# Minibinder designs against a radical SAM core domain-containing protein

The target is a radical SAM core domain-containing protein from a marine sediment metagenome.

Target sequence: MPKAAITTDIIVGFPGETEGEFEESYELCRQLGFARVHVFTYSPRRETQAAEMPQPVGDKIKKQRSQKMLALAKESAQNFRQQFLGKIMPVLWEKRSGDGVWSGLTDNYIKVYARSDDDLTNKLLPVKLVEVSDDGVWGRAPKPPRFQSGAGGRMGGG

Starting binder: RRRLRIENPFPKILSFKGVRVTAGGETVTNMQFRGADRDLTLEVPDDTRTVDVEVPRKHNPIRFTIHLPPQ

Computed backbone of the complex, before any changes:
Amino acid sequence: MPKAAITTDIIVGFPGETEGEFEESYELCRQLGFARVHVFTYSPRRETQAAEMPQPVGDKIKKQRSQKMLALAKESAQNFRQQFLGKIMPVLWEKRSGDGVWSGLTDNYIKVYARSDDDLTNKLLPVKLVEVSDDGVWGRAPKPPRFQSGAGGRMGGG
Amino acid sequence: RRRLRIENPFPKILSFKGVRVTAGGETVTNMQFRGADRDLTLEVPDDTRTVDVEVPRKHNPIRFTIHLPPQ
């Protein structure tokens, strides 16, 4: 597979779901390095025909499966982000928190945080990814390009 | 048209038998399987940015989305 980002939507506790099927979903997510695992706990809400199916999964089991899968989803997302540390990636900056931290997204859905005194709102700017956090990656401005110091100090004859 | 090869990442658990693939919202029907369902080759439009894959199971199908980089 080329360097594509792969995401998944996982429903836990779907009617009839066996322990074996849950373990397959869990192991698949553990092994594959998804960029994002989006976990849904099955709900017999008004919009699904699954609510008419026999063999519902009990609420206690659904909660246990959901907690286990959510922990894995967090670990999987962190592992995905880890592979991009050290890289410079364009980030579309969206907003600044009250503590001076900007947040934005890469085109492969990595949330990036950086500190800046500049207004970054709606700017697409590169950042070096340096450290995985709980829900994203911390970035730093890339090193400035080289420039000639002393350009105003031209020497006639040396 | 782009040709994509999706290698089955976990053939001991996951089977591409009966797989449904959608590219940019359109169902892909021109699919070829290789190696006892280990690989899936398909053709999609050149401007495709996402490929959605649904693998059936007795209950609770497995779904994933492949996000293709821009050309």

Every structure and outcome here reflects a computer prediction of the interface, not a laboratory measurement.

## 1. N60L+F64M+P70R

In the starting binder, the first parent, loop residue N60 touches target F14 and hydrogen-bonds to E17 and the I11 backbone. Binder F64, on a strand, rests against target I6 and T8, while P70 has no lasting contact.

The substitutions are predicted to be harmless but no improvement, so the parent stays. L60 trades hydrogen bonds for packing on target I11 and F14, M64 meets target F34, and R70 forms a salt bridge with target D107. Gains and losses may cancel.

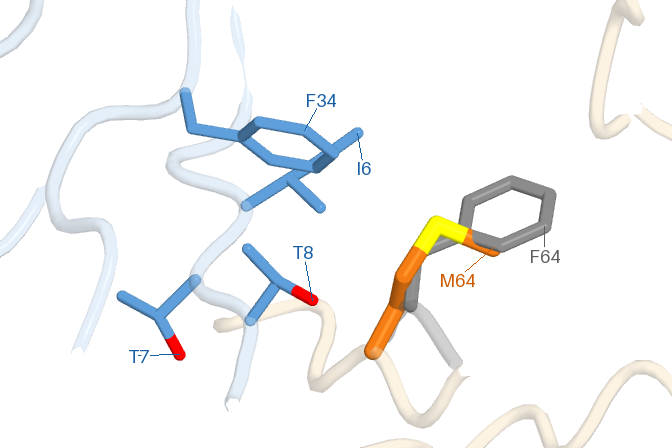
F64M beside target I6, T7, T8 and F34, with the old side chain gray, the new one orange and target residues blue. Only one of the repeated predictions is pictured each time, with dashes for its possible hydrogen bonds; the description keeps to bonds found in a majority of the models.

## 2. F10H+R57N

Binder F10, in the helix, lies against target E27, L28 and Q31. Loop residue R57 forms a salt bridge with target E24 and hydrogen-bonds to S25 and the E21 backbone.

This pair is predicted to impair binding severely and is dropped. H10 keeps only target Q31, and N57 holds nothing. Asparagine is short and neutral, so it probably cannot replace arginine at this acidic patch, though the lost phenylalanine packing may also matter.

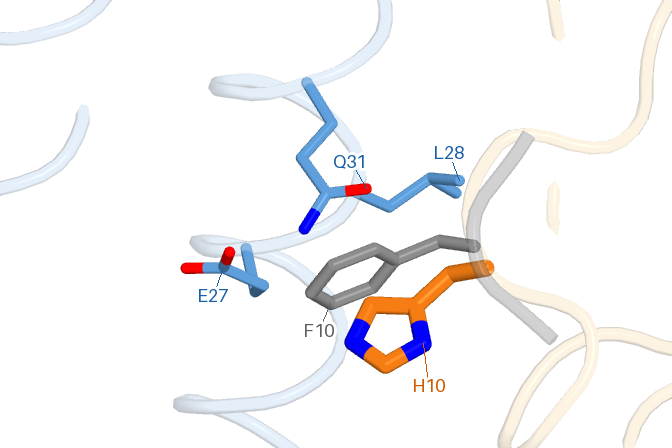
F10H with target E27, L28 and Q31.

## 3. I6K+L14Y+R57S

Binder I6 has no stable target contact, helix residue L14 touches target L28, and R57 engages target E21, E24 and S25.

The variant is expected to hurt badly, and the parent stands. K6 stays off the interface and Y14 still meets target L28, but S57 loses the arginine's whole network. That is the likeliest cause, although a lysine in place of a hydrophobic strand residue could also unsettle the binder's fold.

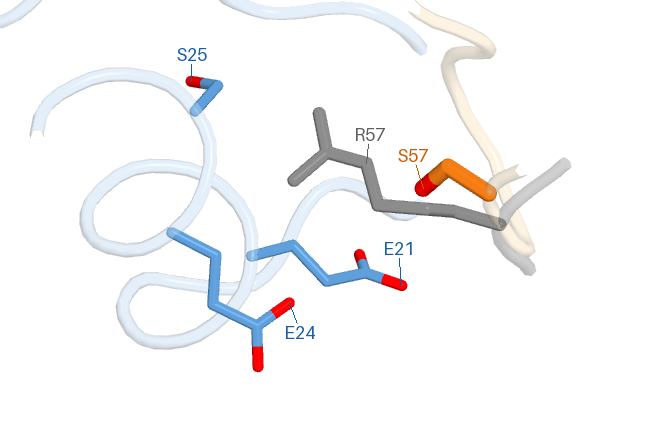
R57S with target E21, E24 and S25.

## 4. K12A+F64M+P70R

Neither binder K12, in the helix, nor P70, near the C terminus, holds the target. F64 contacts target I6 and T8.

Together these substitutions are predicted to stabilize the complex, and the variant becomes the parent. A12 makes no steady contact, while flexible M64 fits against target I6 and F34. R70 pairs with target D107, hydrogen-bonds to the L105 backbone and lies along L92 and L124, plausibly adding an anchor. Variant 1 shares F64M+P70R without a gain, so adding K12A or keeping N60 also appears to matter.

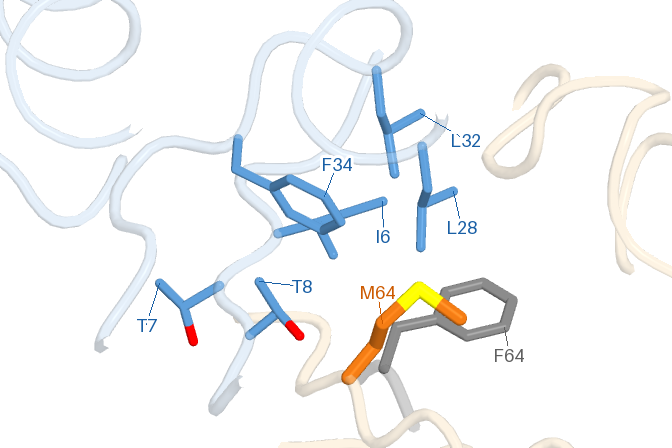
F64M among target I6, T8, L28, L32 and F34.

## 5. P9N+E43D+N60L

Binder P9, just before the helix, grazes target I6 and L32, and strand residue E43 is off the interface. N60 touches target I11 and F14 and hydrogen-bonds to I11 and E17.

The combination is predicted to be harmful and is set aside. N9 and D43 have no steady partners. L60 keeps the packing but not the hydrogen bonds, and binder H59 loses its bond to the target G16 backbone. The loop's polar attachment may suffer in this parent.

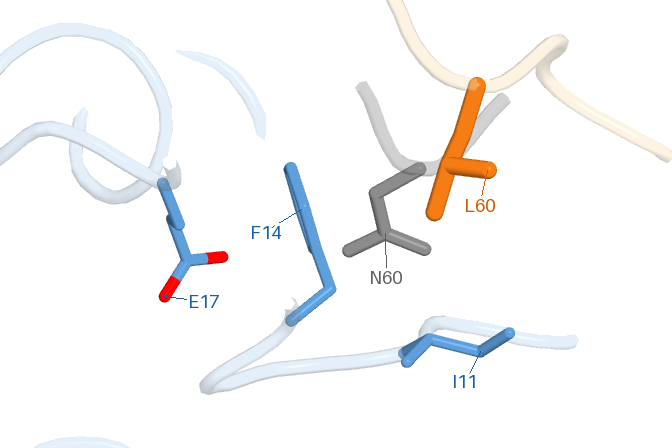
N60L with target I11, F14 and E17.

## 6. P9N+F33I+N60L

Binder F33 sits on a strand with no target contact. P9 again brushes target I6 and L32, and N60 meets target I11, F14 and E17.

A drop in binding is predicted, leaving the parent unchanged. N9 and I33 do not engage, and L60 lies against target I11 and F14. Binder R57 and H59 lose hydrogen bonds to the target backbone, and P11 leaves target L28. The resemblance to variant 5 points toward the shared substitutions.

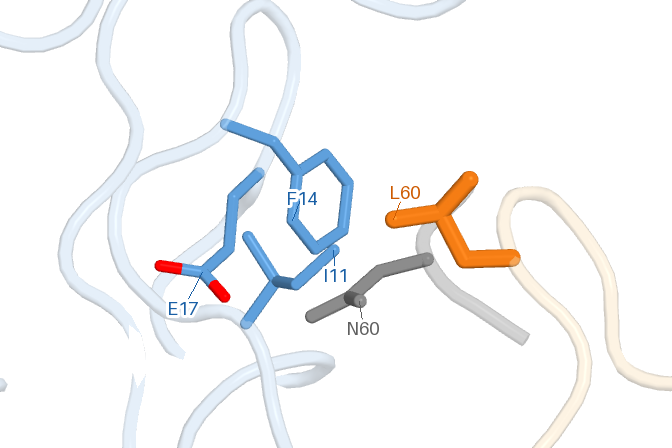
N60L next to target I11, F14 and E17.

## 7. P9G+R57Q+R70A

Binder P9 skims target I6 and L32. R57 forms a salt bridge with target E24, and R70 forms one with target D107, each backed by hydrogen bonds and packing.

The variant is predicted to destabilize the complex greatly and is discarded. None of the new residues holds the target, and the binder shifts position. Removing both charged anchors probably explains this, but their shares cannot be separated from that of the flexible glycine.

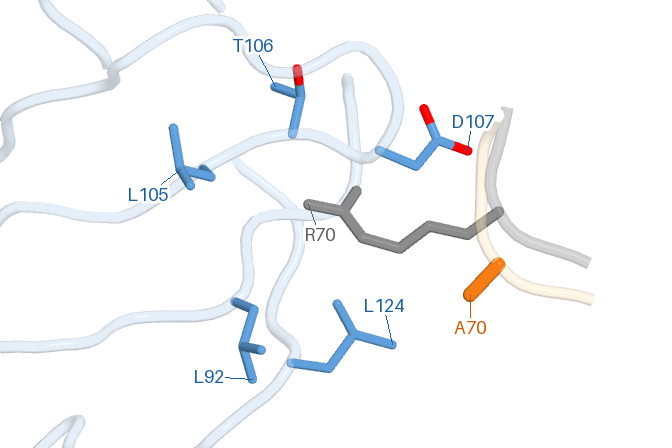
R70A with target L92, L105, D107 and L124.

## 8. H59S+M64F+R70D

Binder loop residue H59 lies against target G16, E17 and E21, hydrogen-bonding to G16 and E21. M64 touches target I6 and F34, and R70 pairs with target D107.

These changes are expected to hurt, so the parent is retained. S59 still bonds to target E21 but loses the G16 hydrogen bond, and D70 only grazes target D107, where like charges probably repel. F64 spreads across target I6, T8, L28, L32 and F34, yet this broader packing apparently does not compensate.

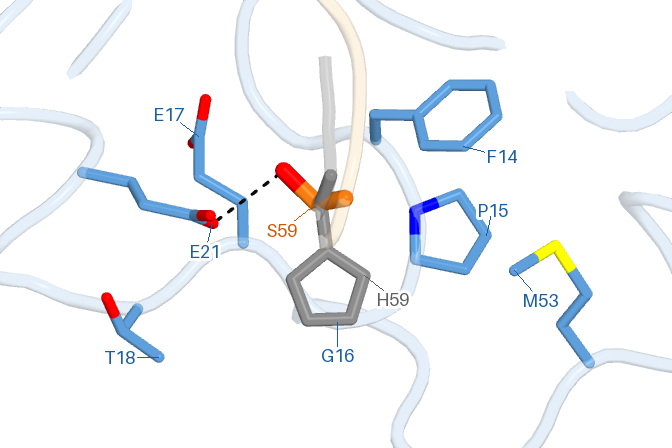
H59S with target F14, G16, E17 and E21.

## 9. M64N+L68Y+R70M

Binder M64 rests on target I6 and F34, loop residue L68 brushes target M1, and R70 holds the surface around target D107.

Binding is predicted to diminish sharply, and the variant is dropped. The binder moves: N64 now touches target I10 and hydrogen-bonds to S25, Y68 meets target I6, and M70 just reaches target A4. A polar residue at a hydrophobic patch and a lost salt bridge could both drive the displacement.

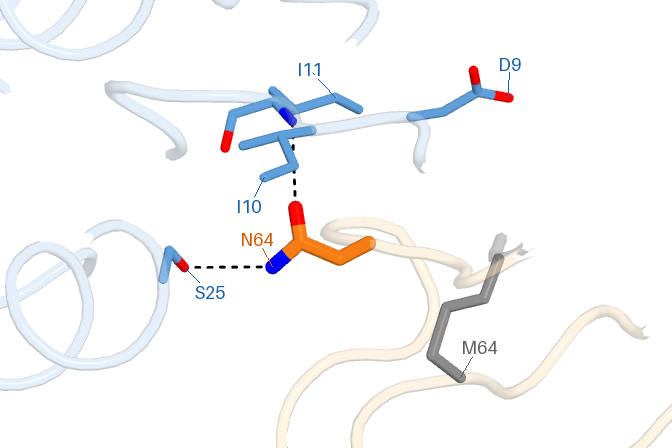
M64N with target D9, I10, I11 and S25, the old binder overlaid on the new pose.

## 10. P9N+N60L

Binder P9 lightly touches target I6 and L32, while N60 combines packing on target I11 and F14 with hydrogen bonds to I11 and E17.

The pair is predicted to impair binding and is not kept. N9 has no partner, L60 offers only packing, and binder R57 and H59 again lose hydrogen bonds to the target backbone. E43D and F33I are therefore not needed to explain variants 5 and 6, but which member of this pair is responsible remains open.

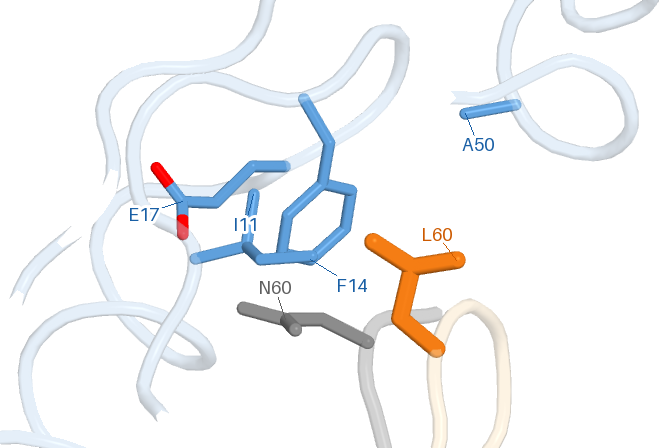
N60L near target I11, F14, E17 and A50.

## 11. R57K+H59Y+I62L

Binder R57 engages target E21, E24 and S25, and H59 contacts target G16, E17 and E21. Strand residue I62 sits against target L28.

This set is predicted to destabilize the complex, so the parent remains. L62 preserves the contact with target L28, while Y59 touches target F14, E21 and P54 without hydrogen bonding. K57 finds no steady partner despite its charge, suggesting that arginine's reach and branched hydrogen-bonding group matter here.

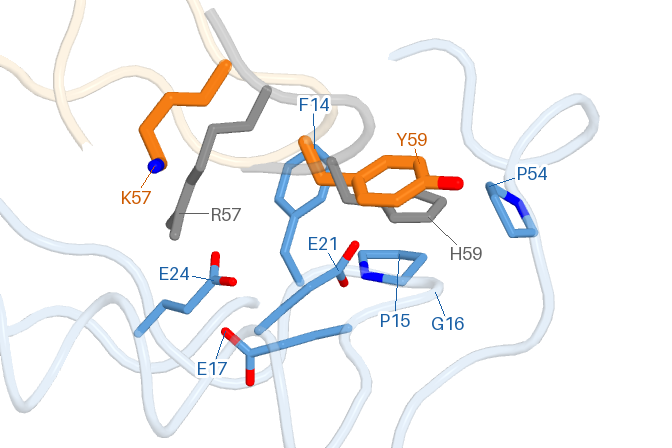
H59Y and R57K with target F14, E21, E24 and P54.

## 12. P9R+P11L+K58Q

Binder P11, in the helix, rests on target L28, Q31 and L32. P9 grazes target I6 and L32, and loop residue K58 grazes target E21.

The changes are predicted to be harmless, with no gain to displace the parent. R9 and L11 make no lasting contact, and Q58 still brushes target E21. Binder F10 picks up target L32, perhaps offsetting the lost packing. Neither proline seems essential.

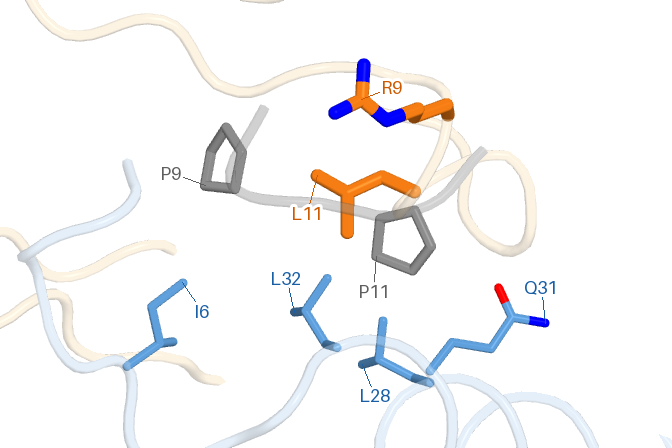
P11L and P9R with target I6, L28, Q31 and L32.

## 13. L14F+N60M+M64S

Binder L14 touches target L28, N60 meets target I11, F14 and E17, and M64 contacts target I6 and F34.

The variant is predicted to be very harmful and is rejected. Binder F14 lies against target E24 instead, and M60 packs on target I11 and F14 without hydrogen bonds. S64 bonds to target T8 but leaves the hydrophobic patch unfilled. As with N64, a small polar side chain seems a poor trade, though the other substitutions may contribute.

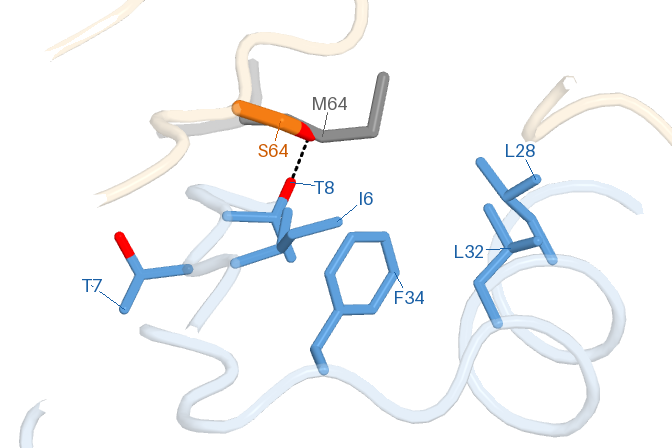
M64S among target I6, T8, L28, L32 and F34.

## 14. P9N+P11Y

Binder P9 makes glancing contact with target I6 and L32, and P11 lies on target L28, Q31 and L32.

This pair is predicted to boost binding and becomes the parent. N9 only brushes target Q31 and L32, and Y11 has no steady contact. Their neighbors gain instead: binder N8 now meets target I6 and L32, and F10 meets target I6. Replacing both prolines may let the segment settle differently, although variant 12 shows that not every replacement pair helps.

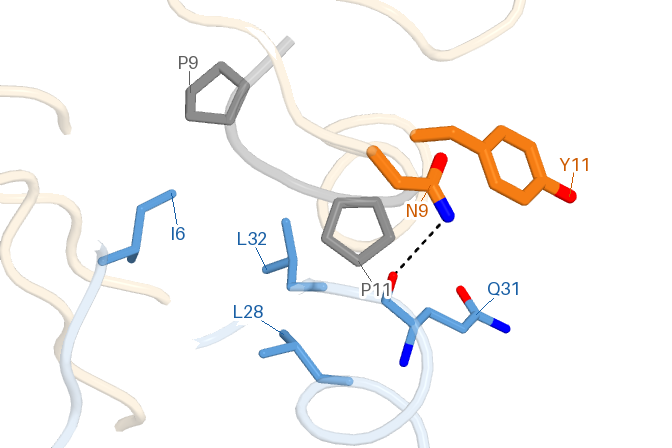
P11Y and P9N with target I6, L28, Q31 and L32.

## 15. I13P+M64L

Binder I13, in the helix, touches target L28. In this parent M64 contacts target I6, L32 and F34.

A large loss of binding is predicted, and neither substitution is kept. P13 meets target E24, L64 retains only target F34, and binder N8 and F10 lose their new packing. Proline may distort the helix, and branched leucine may fit the patch less well than methionine.

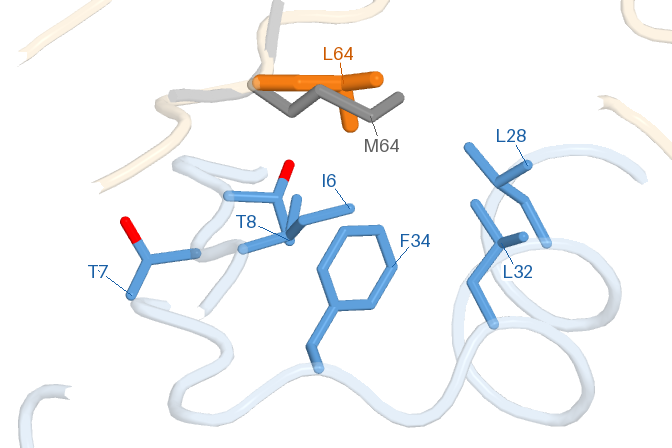
M64L among target I6, L28, L32 and F34.

## 16. K58R+H59K+I66Y

Binder K58 skims target E21, H59 packs and hydrogen-bonds at target G16 and E21, and strand residue I66 touches target I6.

The variant is predicted to diminish binding, so the parent stays. R58 has no partner, but K59 keeps the bond to target G16 and forms a salt bridge with E21. Y66 still touches target I6, while binder N8 and F10 lose it. The bulky tyrosine may crowd them, though the contacts do not settle the cause.

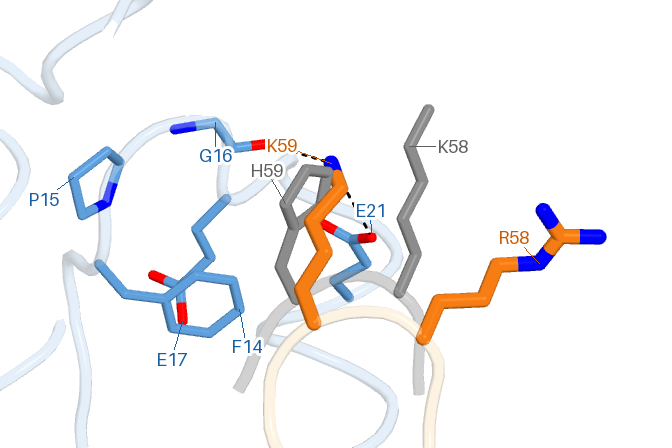
H59K and K58R with target F14, G16, E17 and E21.

## 17. R1M+F33I+N60L

Binder R1, at the N terminus, and F33 have no stable target contact. N60 touches target F14 and hydrogen-bonds to E17 and the I11 backbone.

The combination is predicted to be helpful and becomes the parent. Binder M1 and I33 stay off the interface, and L60 covers target I11 and F14. Binder H59 gains target F14 but loses its hydrogen bond to G16. Leucine suits these nonpolar partners, yet similar contacts appear in variants that do not improve. The benefit may depend on Y11 or on the distant substitutions, and the contacts alone do not explain it.

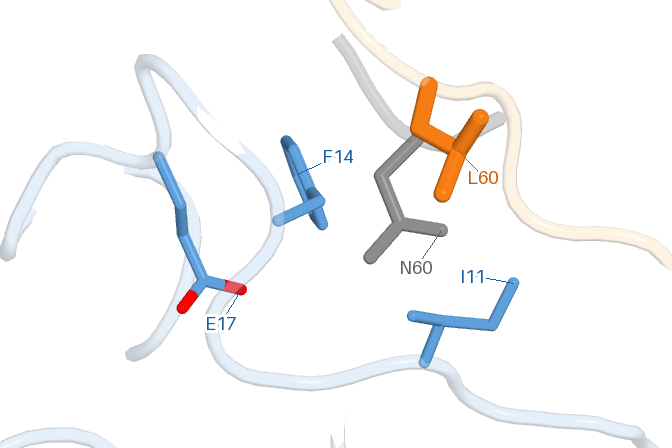
N60L against target I11, F14 and E17.

## 18. E7Y+H59L

Binder loop residue E7 lies against target K3. H59 touches target F14, G16 and E21 and hydrogen-bonds to E21.

These substitutions are expected to hurt and are not carried forward. Y7 merely brushes target K3, and L59 packs on target F14, G16 and E17 but loses E21. Giving up an acid beside a lysine and a hydrogen bond to a glutamate probably costs polar complementarity at both sites.

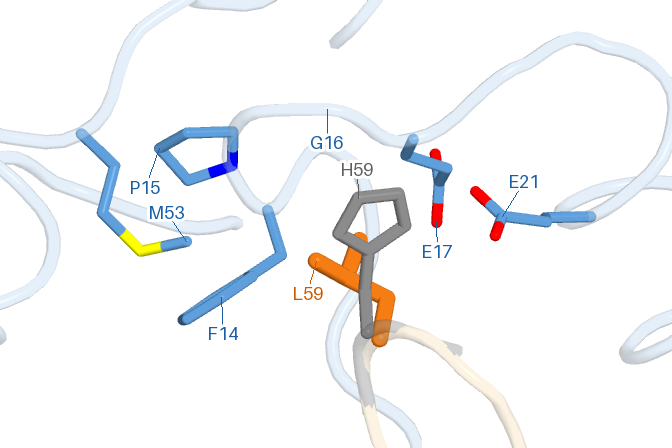
H59L with target F14, G16, E17 and E21.

## The final design

The best design is variant 17, carrying R1M+P9N+P11Y+K12A+F33I+N60L+F64M+P70R. It is predicted to bind far better than the start, with a confidently modelled interface.

Final binder: MRRLRIENNFYAILSFKGVRVTAGGETVTNMQIRGADRDLTLEVPDDTRTVDVEVPRKHLPIRMTIHLPRQ

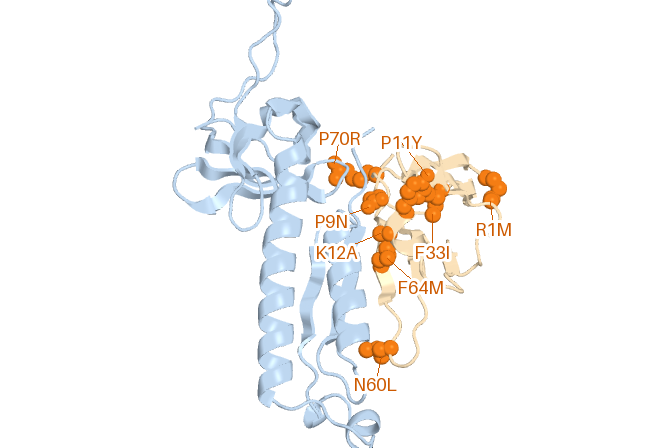
The whole final complex, with the target pale blue, the binder pale orange and side chains that differ from the start shown as orange spheres.

## What the target wants

The predictions favor a binder strand running along the target's N-terminal segment, with the backbones of binder R63, T65 and H67 hydrogen-bonding to target T8, T7 and A5. Nonpolar side chains accompany it: binder I62 on target L28, I66 on target I6, and M64 on target I6, L32 and F34. Binder N8 and F10 also cover target I6 and L32.

Polar anchors flank that strand. The predictions favor arginine at binder position 57, facing target E21, E24 and S25, and at 70, facing target D107. At 59 they favor histidine, which both packs and hydrogen-bonds to target E21. Position 60 accepts asparagine or leucine against target I11 and F14, depending on the rest of the binder.

Most substitutions are tested in groups, so the warnings are inferences. The predictions argue against replacing binder R57, even with lysine, replacing H59, or giving up the positive charge at 70. They also disfavor small polar residues at 64, and leucine there combined with proline at helix position 13.